Antibody Fv variants against a mycobacterial anti-sigma regulatory factor

A tryptophan on a strand, surrounded by polar and charged residues, marks this site on an anti-sigma regulatory factor from Mycobacteriaceae. All structures and binding outcomes here are computed, with no experiment behind them.

Target: MSEHAIDVMTGPDTLAVIQETLESAWAEEEVSEHTKMCIELAVSEIGTNIIAYSGDGRPVRLRMVVDVRPESVAVSFTDDGHPAEVDLARITMADEAAESGRGLALAHRVLDELSYWRDQKGNHWTLTRRRSE

Starting Fv: VH: DVQLQESGPSLVKPSQTLSLTCSVTGDSSTLPLWSWIRKFPGNRLEYMGYVYLDDDPYYNPSLKSRISITRDTSKNQYYLDLNSVTTEDTATYYCANLNSGYWGQGTLVTVSA VL: DIVLTQSPATLSVTPGNSVSLSCRASQSVYSNLHWYQQKSHESPRLLIKFALIRESGIPSRFSGSGSGTDFTLSINSVETEDFGMYFCQQHYDMPATFGGGTKLEIK

The two are predicted to dock like this:
């Protein structure tokens, strides 16, 4: 039972910690380079949004869990910041010329599932891609 | 394609626990938000809660501590337990995945002495 | 909880005519509003996701519009198979909530 997770207050080192956690997961599982690249791109885009914007420039509590399954890779984020202004229809329909939401549109294109919702614990993001091994 | 099917008793006595099973088939590996939803007589729908990847469930505050939603990934099933039922819990119960929009057929549960 | 208010409660229409169904949210859900059809004794069927996107297999006579708090489901040239209940749904902010529904019936 391997745990690839973080639970931190966001700060200057948070993206590096996120990347180290992904690399730890890759070291224990045989995941294709294409799948790793897609997950890392999407995680970087979502992670950057949380770190930069969820607290309006102040630290937030961020949990991330990486789960490598036989058929898919899943990453979940939970943060206690402000609600995200997520327009998934616009992200889903965005083209390459669109300037706003470009990072989220890119993340959405490389994932099989990108979901956002909110409850009493804060913001939830789920990023999932099927493995093509 | 994902398919969901509810199973469990159709009649439960007041004060007992209502226990339902949702069996999931098909490609479900990428989906969160495995939910229980009920429809009362008169067509009002109420969201009960969800379970996700880490067995970290969400429960609608309206159900307080009466509800438990759990998951068995080896069987590809998730479960509803609703404690201390009354006749007001009579409803059609659905399991559903809100991300995909797939719902089960629903199962009518009547709470009656 | 985000309250979704649908109007009208009942809509009578002659097949071949077009209709619009309204859903209003008590606070902004941006585009995170979904439309379902439910016929008697059937499970709900997702029609439109994220206000605008028609689900695979749904006829093109169904379309959605709106954002924020005001949303519309449009059915162009209603067919006899379209009669039944329609409801809006959100899960942007938990608990997920549902509109009270619009019953579409033959005139």
């Amino acid at each position: 039972m391997s745990e690839h997770a973080i639970d931190v207050m966001t700060g200057p080192d948070t993206l590096a910690v996120i990347q180290e956690t992904l690399e730890s997961a890759w070291a224990e599982e045989e995941v294709s380079e294409h799948t790793k690249m897609c997950i890392e791109l999407a995680v970087s885009e979502i992670g950057t949004n949380i770190i930069a914007y969820s607290g309006d420039g102040r630290p937030v509590r961020l949990r991330m869990v990486v789960d490598v399954r036989p058929e898919s890779v899943a990453v979940s984020f939970t943060d206690d910041g402000h609600p995200a202004e997520v327009d998934l229809a616009r992200i889903t329909m965005a083209d390459e010329a669109a300037e706003s939401g470009r990072g989220l549109a890119l993340a959405h294109r490389v994932l099989d599932e990108l979901s956002y919702w909110r409850d009493q614990k804060g913001n939830h993001w789920t990023l999932t891609r099927r493995r093509s091994e | 394609d994902v398919q969901l099917q509810e199973s469990g008793p159709s009649l439960v006595k007041p004060s007992q626990t209502l226990s339902l099973t949702c069996s999931v088939t098909g490609d479900s590996s990428t989906l969160p938000l495995w939910s229980w939803i009920r429809k009362f007589p008169g067509n009002r729908l109420e969201y009960m809660g969800y379970v996700y990847l880490d067995d970290d469930p969400y429960y609608n505050p309206s159900l307080k501590s009466r509800i438990s939603i759990t998951r068995d990934t080896s069987k590809n099933q998730y479960y509803l337990d609703l404690n201390s039922v009354t006749t007001e819990d009579t409803a059609t119960y659905y399991c559903a995945n809100l991300n995909s929009g797939y719902w089960g057929q629903g199962t009518l549960v009547t709470v009656s002495a | 909880d985000i309250v979704l208010t649908q109007s009208p409660a009942t809509l009578s229409v002659t097949p071949g005519n077009s209709v619009s169904l309204s859903c209003r949210a008590s606070q902004s859900v941006y585009s995170n509003l979904h439309w379902y059809q439910q016929k008697s004794h059937e499970s709900p069927r997702l029609l439109i996701k994220f206000a605008l996107i028609r689900e695979s297999g749904i006829p093109s006579r169904f379309s959605g519009s709106g954002s924020g708090t005001d949303f519309t489901l449009s059915i162009n040239s209603v067919e006899t198979e379209d009669f039944g209940m329609y409801f809006c749904q959100q899960h942007y902010d938990m608990p997920a909530t549902f509109g009270g529904g619009t019953k579409l019936e033959i005139k």

Numbering is sequential along each chain. Binder residues are labelled heavy or light; all others, including that tryptophan, Trp117, are the target's.

Checked in silico, heavy L33Y, Y58F and N99K with light M94E look like a major downgrade. No reliable pose emerges to explain it. One possible cost is replacing light Met94, which lies against Trp117, Arg118 and Asp119, with an acid that could repel the aspartate.

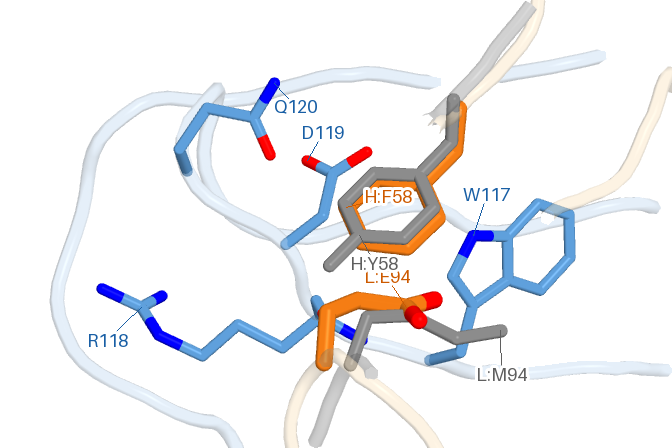
Light M94E and heavy Y58F laid onto the earlier pose near Trp117 and Asp119, with old side chains gray, new ones orange and target residues blue. Throughout, dashed lines are the polar contacts of just the one model drawn; the discussion ignores those that don't recur across predictions.

Introducing heavy P32V and light I53V is predicted to leave binding intact. In CDR-H1, heavy Val32 keeps the proline's contact with Thr126 but gives up Glu113 and Trp117, while heavy Tyr52 picks up Trp117. Light residue 53 shifts from Thr92 to Ala89. The start remains the running best.

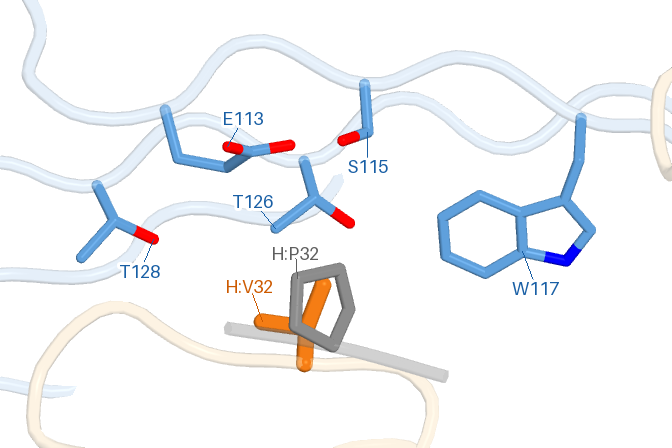
Heavy P32V near Glu113, Trp117 and Thr126.

In predicted binding, heavy T30L, P32V and Y52L with light H91G improve on the running best. Heavy Leu30 adds Asp112 and Arg129 to the threonine's contacts with Thr128 and Arg130, plausibly because leucine covers more of their nonpolar atoms. Heavy residue 52 moves from Thr126 to Trp117, heavy Val32 keeps only Thr126, and light residue 91 stays marginal. No single replacement can be credited, and all four carry forward.

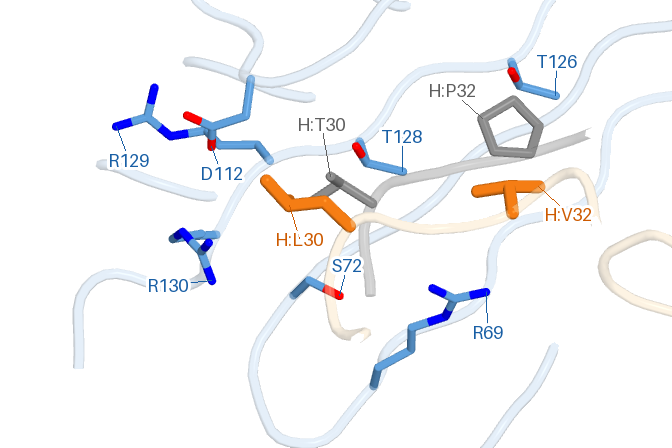
Heavy T30L and P32V near Asp112, Thr126, Thr128 and Arg130.

With heavy L52Y and N99D, the modelled interaction is badly undermined. Heavy residue 52 still meets Trp117, but neighbouring heavy Leu53 loses Ala74, Val75 and Ser76. Heavy Asp99, like the asparagine, only grazes Glu113 and Ser115. The larger ring may displace its loop, or Glu113 may repel the new acid.

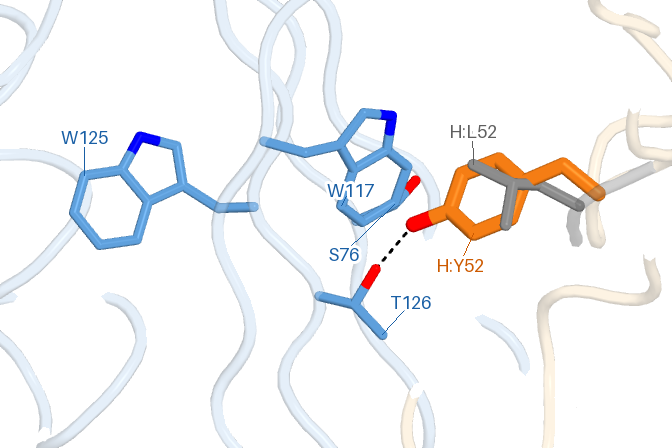
Heavy L52Y near Ser76, Trp117 and Thr126.

With heavy L30F and light N32Y, G91I and M94E introduced, predicted affinity falls steeply. The model cannot place this variant reliably, so the cause is unclear. Light M94E has now appeared in two large losses, though never alone.

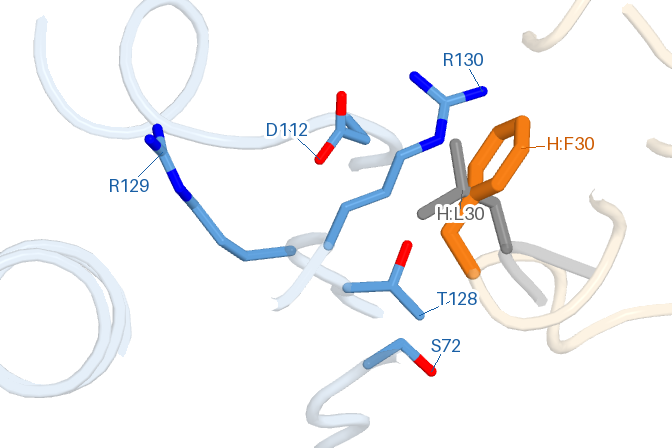
Heavy L30F near Asp112, Thr128 and Arg130.

On trying heavy Y50L and light F50P, binding holds steady, per model. In CDR-H2, heavy Leu50 still rests on Trp117 but lacks the tyrosine's hydrogen bonds to Trp117 and Asp119. Light Pro50 lets go of Leu88. Those contacts seem dispensable here, perhaps offset as heavy Tyr58 reaches Trp117. Neither replacement is kept.

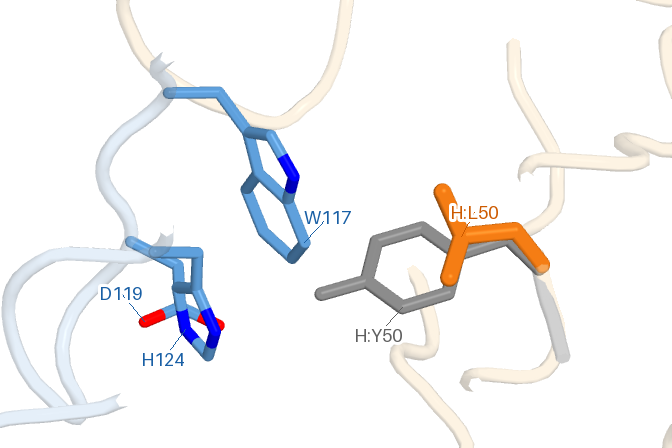
Heavy Y50L near Trp117, Asp119 and His124.

Checked in silico, heavy S29Q, V32Y and Y50F with light Y30H look like a severe downgrade. Heavy Gln29 trades a hydrogen bond to Arg130 for others to Glu71 and Ser72. Heavy Tyr32 spreads from Thr126 onto Glu113, Ser115 and Thr128, heavy Phe50 loses the tyrosine's hydrogen bonds, and light His30 remains peripheral. The contacts do not readily explain the drop, since leucine at heavy 50 lacks those bonds too.

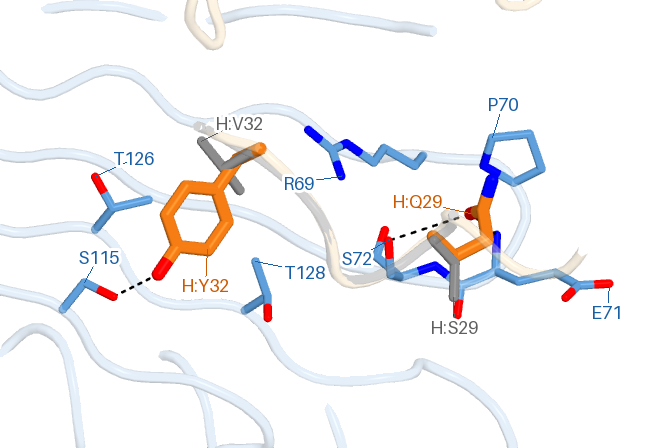
Heavy S29Q and V32Y near Glu71, Ser72, Ser115 and Thr126.

Introducing heavy L30G, L31F and Y50W with light F50P is expected to lower binding greatly. Heavy Gly30 surrenders the leucine's packing, and heavy residues 29 and 31 lose their backbone hydrogen bonds to Arg69 as the loop engages Glu113. Heavy Trp50 keeps Trp117, and light Pro50 swaps Leu88 for Ala89. A dislodged CDR-H1 is a plausible cause.

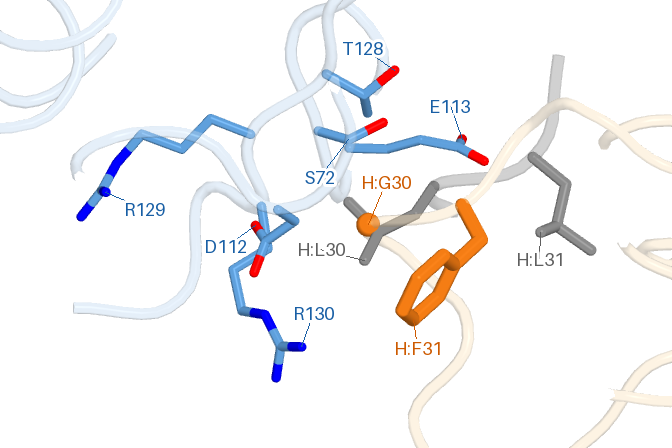
Heavy L30G and L31F near Asp112, Glu113 and Arg130.

In computed binding, heavy S29H and L30M with light S31Y and D93Y are a step backward from the running best. Heavy Met30 preserves the leucine's contacts, and both tyrosines add packing. However, heavy residue 29 loses its hydrogen bond to Arg130, light residue 31 its bond to Asp87, and heavy Asp56 its salt bridge with Lys121. The extra packing may not repay these polar losses.

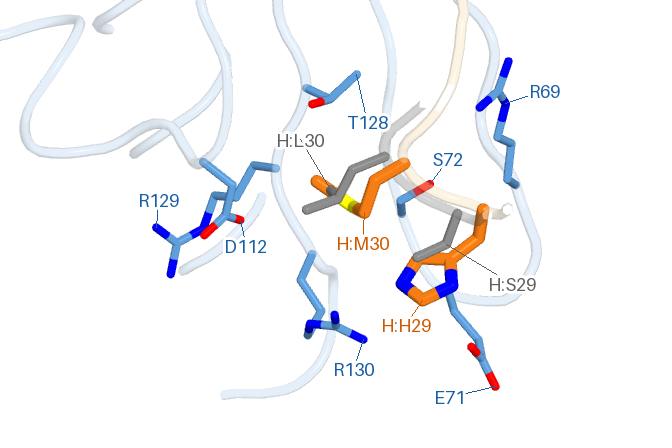
Heavy L30M and S29H near Glu71, Asp112 and Arg130.

Due to heavy L33M, Y50T, L53Q and D56Y, the predicted interaction is strongly undermined. Heavy Met33 and Thr50 largely withdraw from Trp117. Heavy Gln53 exchanges packing around Val65 and Ala74 for hydrogen bonds to Arg69 and Ser76, and heavy Tyr56 trades the Lys121 salt bridge for contact with His124. Losing both nonpolar cover and a charge pair probably contributes.

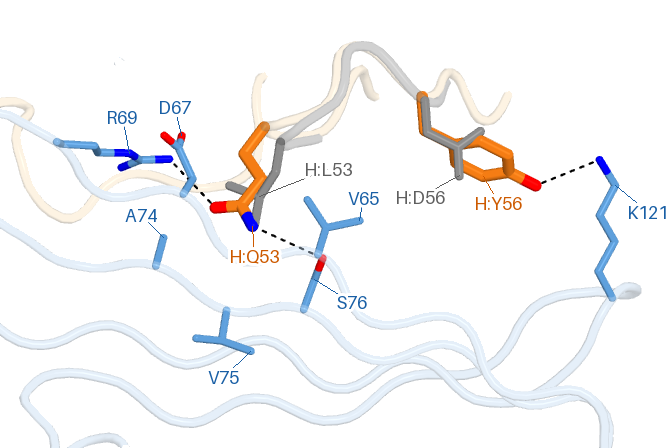
Heavy L53Q and D56Y near Val65, Arg69, Ser76 and Lys121.

With heavy L30P, L52Q and Y58R and light M94F introduced, computed affinity falls sharply. Heavy Pro30 gains a backbone hydrogen bond to Thr128 but packs only against Arg130, and heavy Gln52 leaves Trp117 to bond with Thr126. Heavy Arg58 pairs with Asp119 yet sits close to the positive Lys121. Light Phe94 keeps the methionine's contacts, which points toward lost packing or repulsion on the heavy chain.

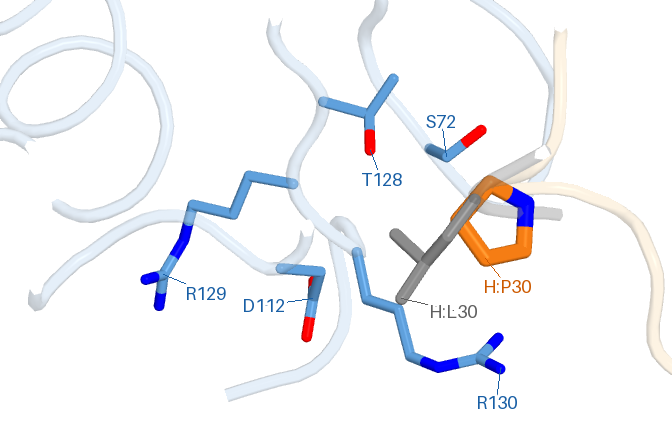
Heavy L30P near Asp112, Thr128 and Arg130.

On trying heavy S29Q and L30Q, binding is about unchanged, per model. Heavy Gln29 retains the backbone bonds to Arg69 and Ser72. Heavy Gln30 still lies against Arg130 and now hydrogen-bonds to Asp112 and Thr128, so polar contacts can apparently substitute for some of the leucine's packing. The running best stands.

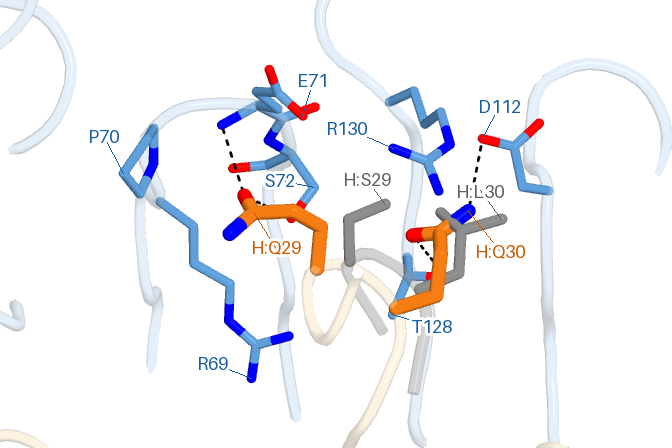
Heavy L30Q and S29Q near Ser72, Asp112, Thr128 and Arg130.

Checked in silico, heavy Y50Q, L52I and D56K with light S31W look like a large downgrade. There is no trustworthy pose to read. Chemically, heavy Lys56 could turn the Lys121 salt bridge into repulsion, and light Trp31 puts a bulky ring where serine bonds to Asp87.

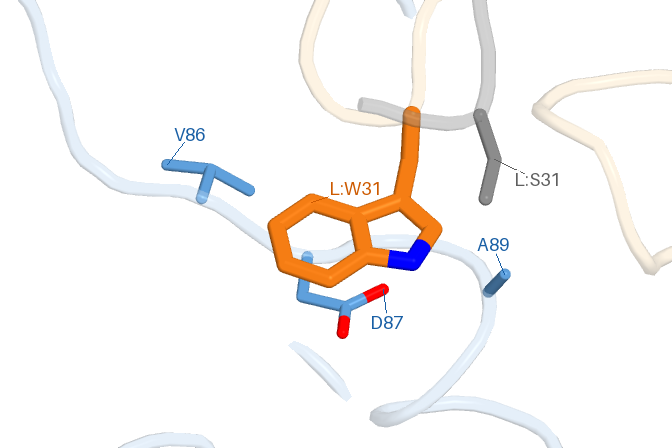
Light S31W near Val86, Asp87 and Ala89.

Introducing heavy Y50F and N99K with light Y92E and M94I is predicted to lower binding substantially. The pose is again too uncertain to explain why. In the running best, light Tyr92 and Met94 of CDR-L3 cover Tyr116 and Trp117 while pairing backbones with Arg118, an arrangement these replacements may disturb.

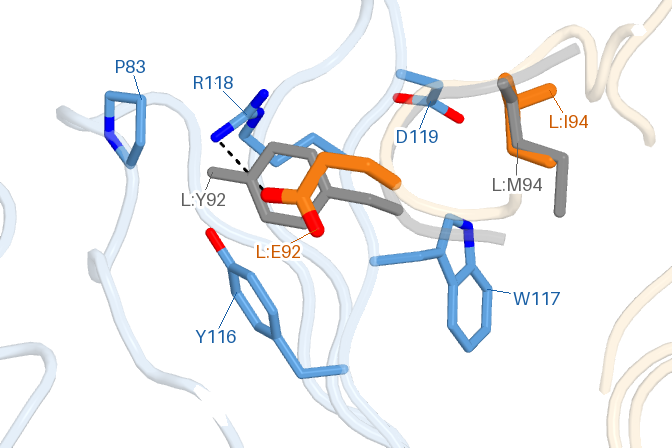
Light M94I and Y92E near Tyr116, Trp117 and Arg118.

In modelled binding, heavy P57T and N99Q are an improvement over the running best. In CDR-H3, the asparagine only brushes Glu113 and Ser115, whereas heavy Gln99 hydrogen-bonds to Ser115 and Thr126, presumably through the reach of its extra methylene. Heavy Thr57 gains a backbone hydrogen bond to Lys121, which the proline scarcely meets. Heavy Leu30 loses Thr128 and Arg129. Either replacement could drive the gain, and both are kept.

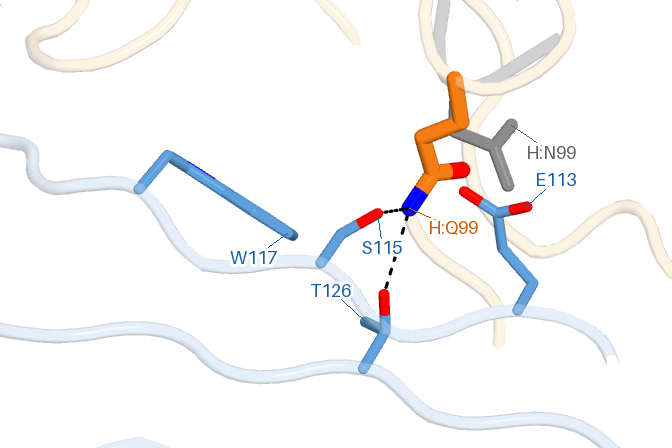
Heavy N99Q near Ser115, Trp117 and Thr126.

The overall best carries heavy T30L, P32V, Y52L, P57T and N99Q with light H91G. It has a confidently modelled interface and is predicted to bind better than the start.

Final Fv: VH: DVQLQESGPSLVKPSQTLSLTCSVTGDSSLLVLWSWIRKFPGNRLEYMGYVLLDDDTYYNPSLKSRISITRDTSKNQYYLDLNSVTTEDTATYYCANLQSGYWGQGTLVTVSA VL: DIVLTQSPATLSVTPGNSVSLSCRASQSVYSNLHWYQQKSHESPRLLIKFALIRESGIPSRFSGSGSGTDFTLSINSVETEDFGMYFCQQGYDMPATFGGGTKLEIK

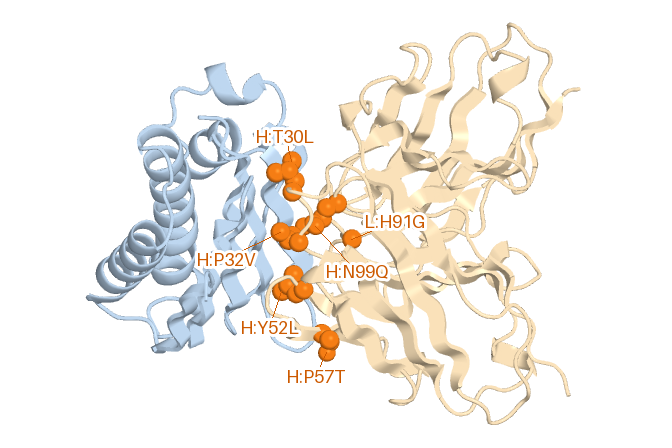
The final complex, with the target pale blue, the binder pale orange and side chains that differ from the start as orange spheres.

The predictions favor hydrophobic cover for Trp117 from heavy Leu33, Tyr50 and Leu52 and light Met94, with light Tyr92 against Tyr116 and the CDR-L3 backbone paired with Arg118. Around this core they favor leucine at heavy 53 near Val65, an acid at heavy 56 for Lys121, threonine at heavy 57, and a neutral amide at heavy 99 long enough to reach Ser115 and Thr126. CDR-H1 fares best with its backbone bonded to Arg69 and Ser72, and with leucine or glutamine at heavy 30 against Arg130.

Because replacements come in groups, the warnings are inferences. The predictions argue against uncovering Trp117, placing charges at heavy 99 or light 92 and 94, bringing positive residues near Lys121, and crowding heavy 30 to 32 with aromatic rings.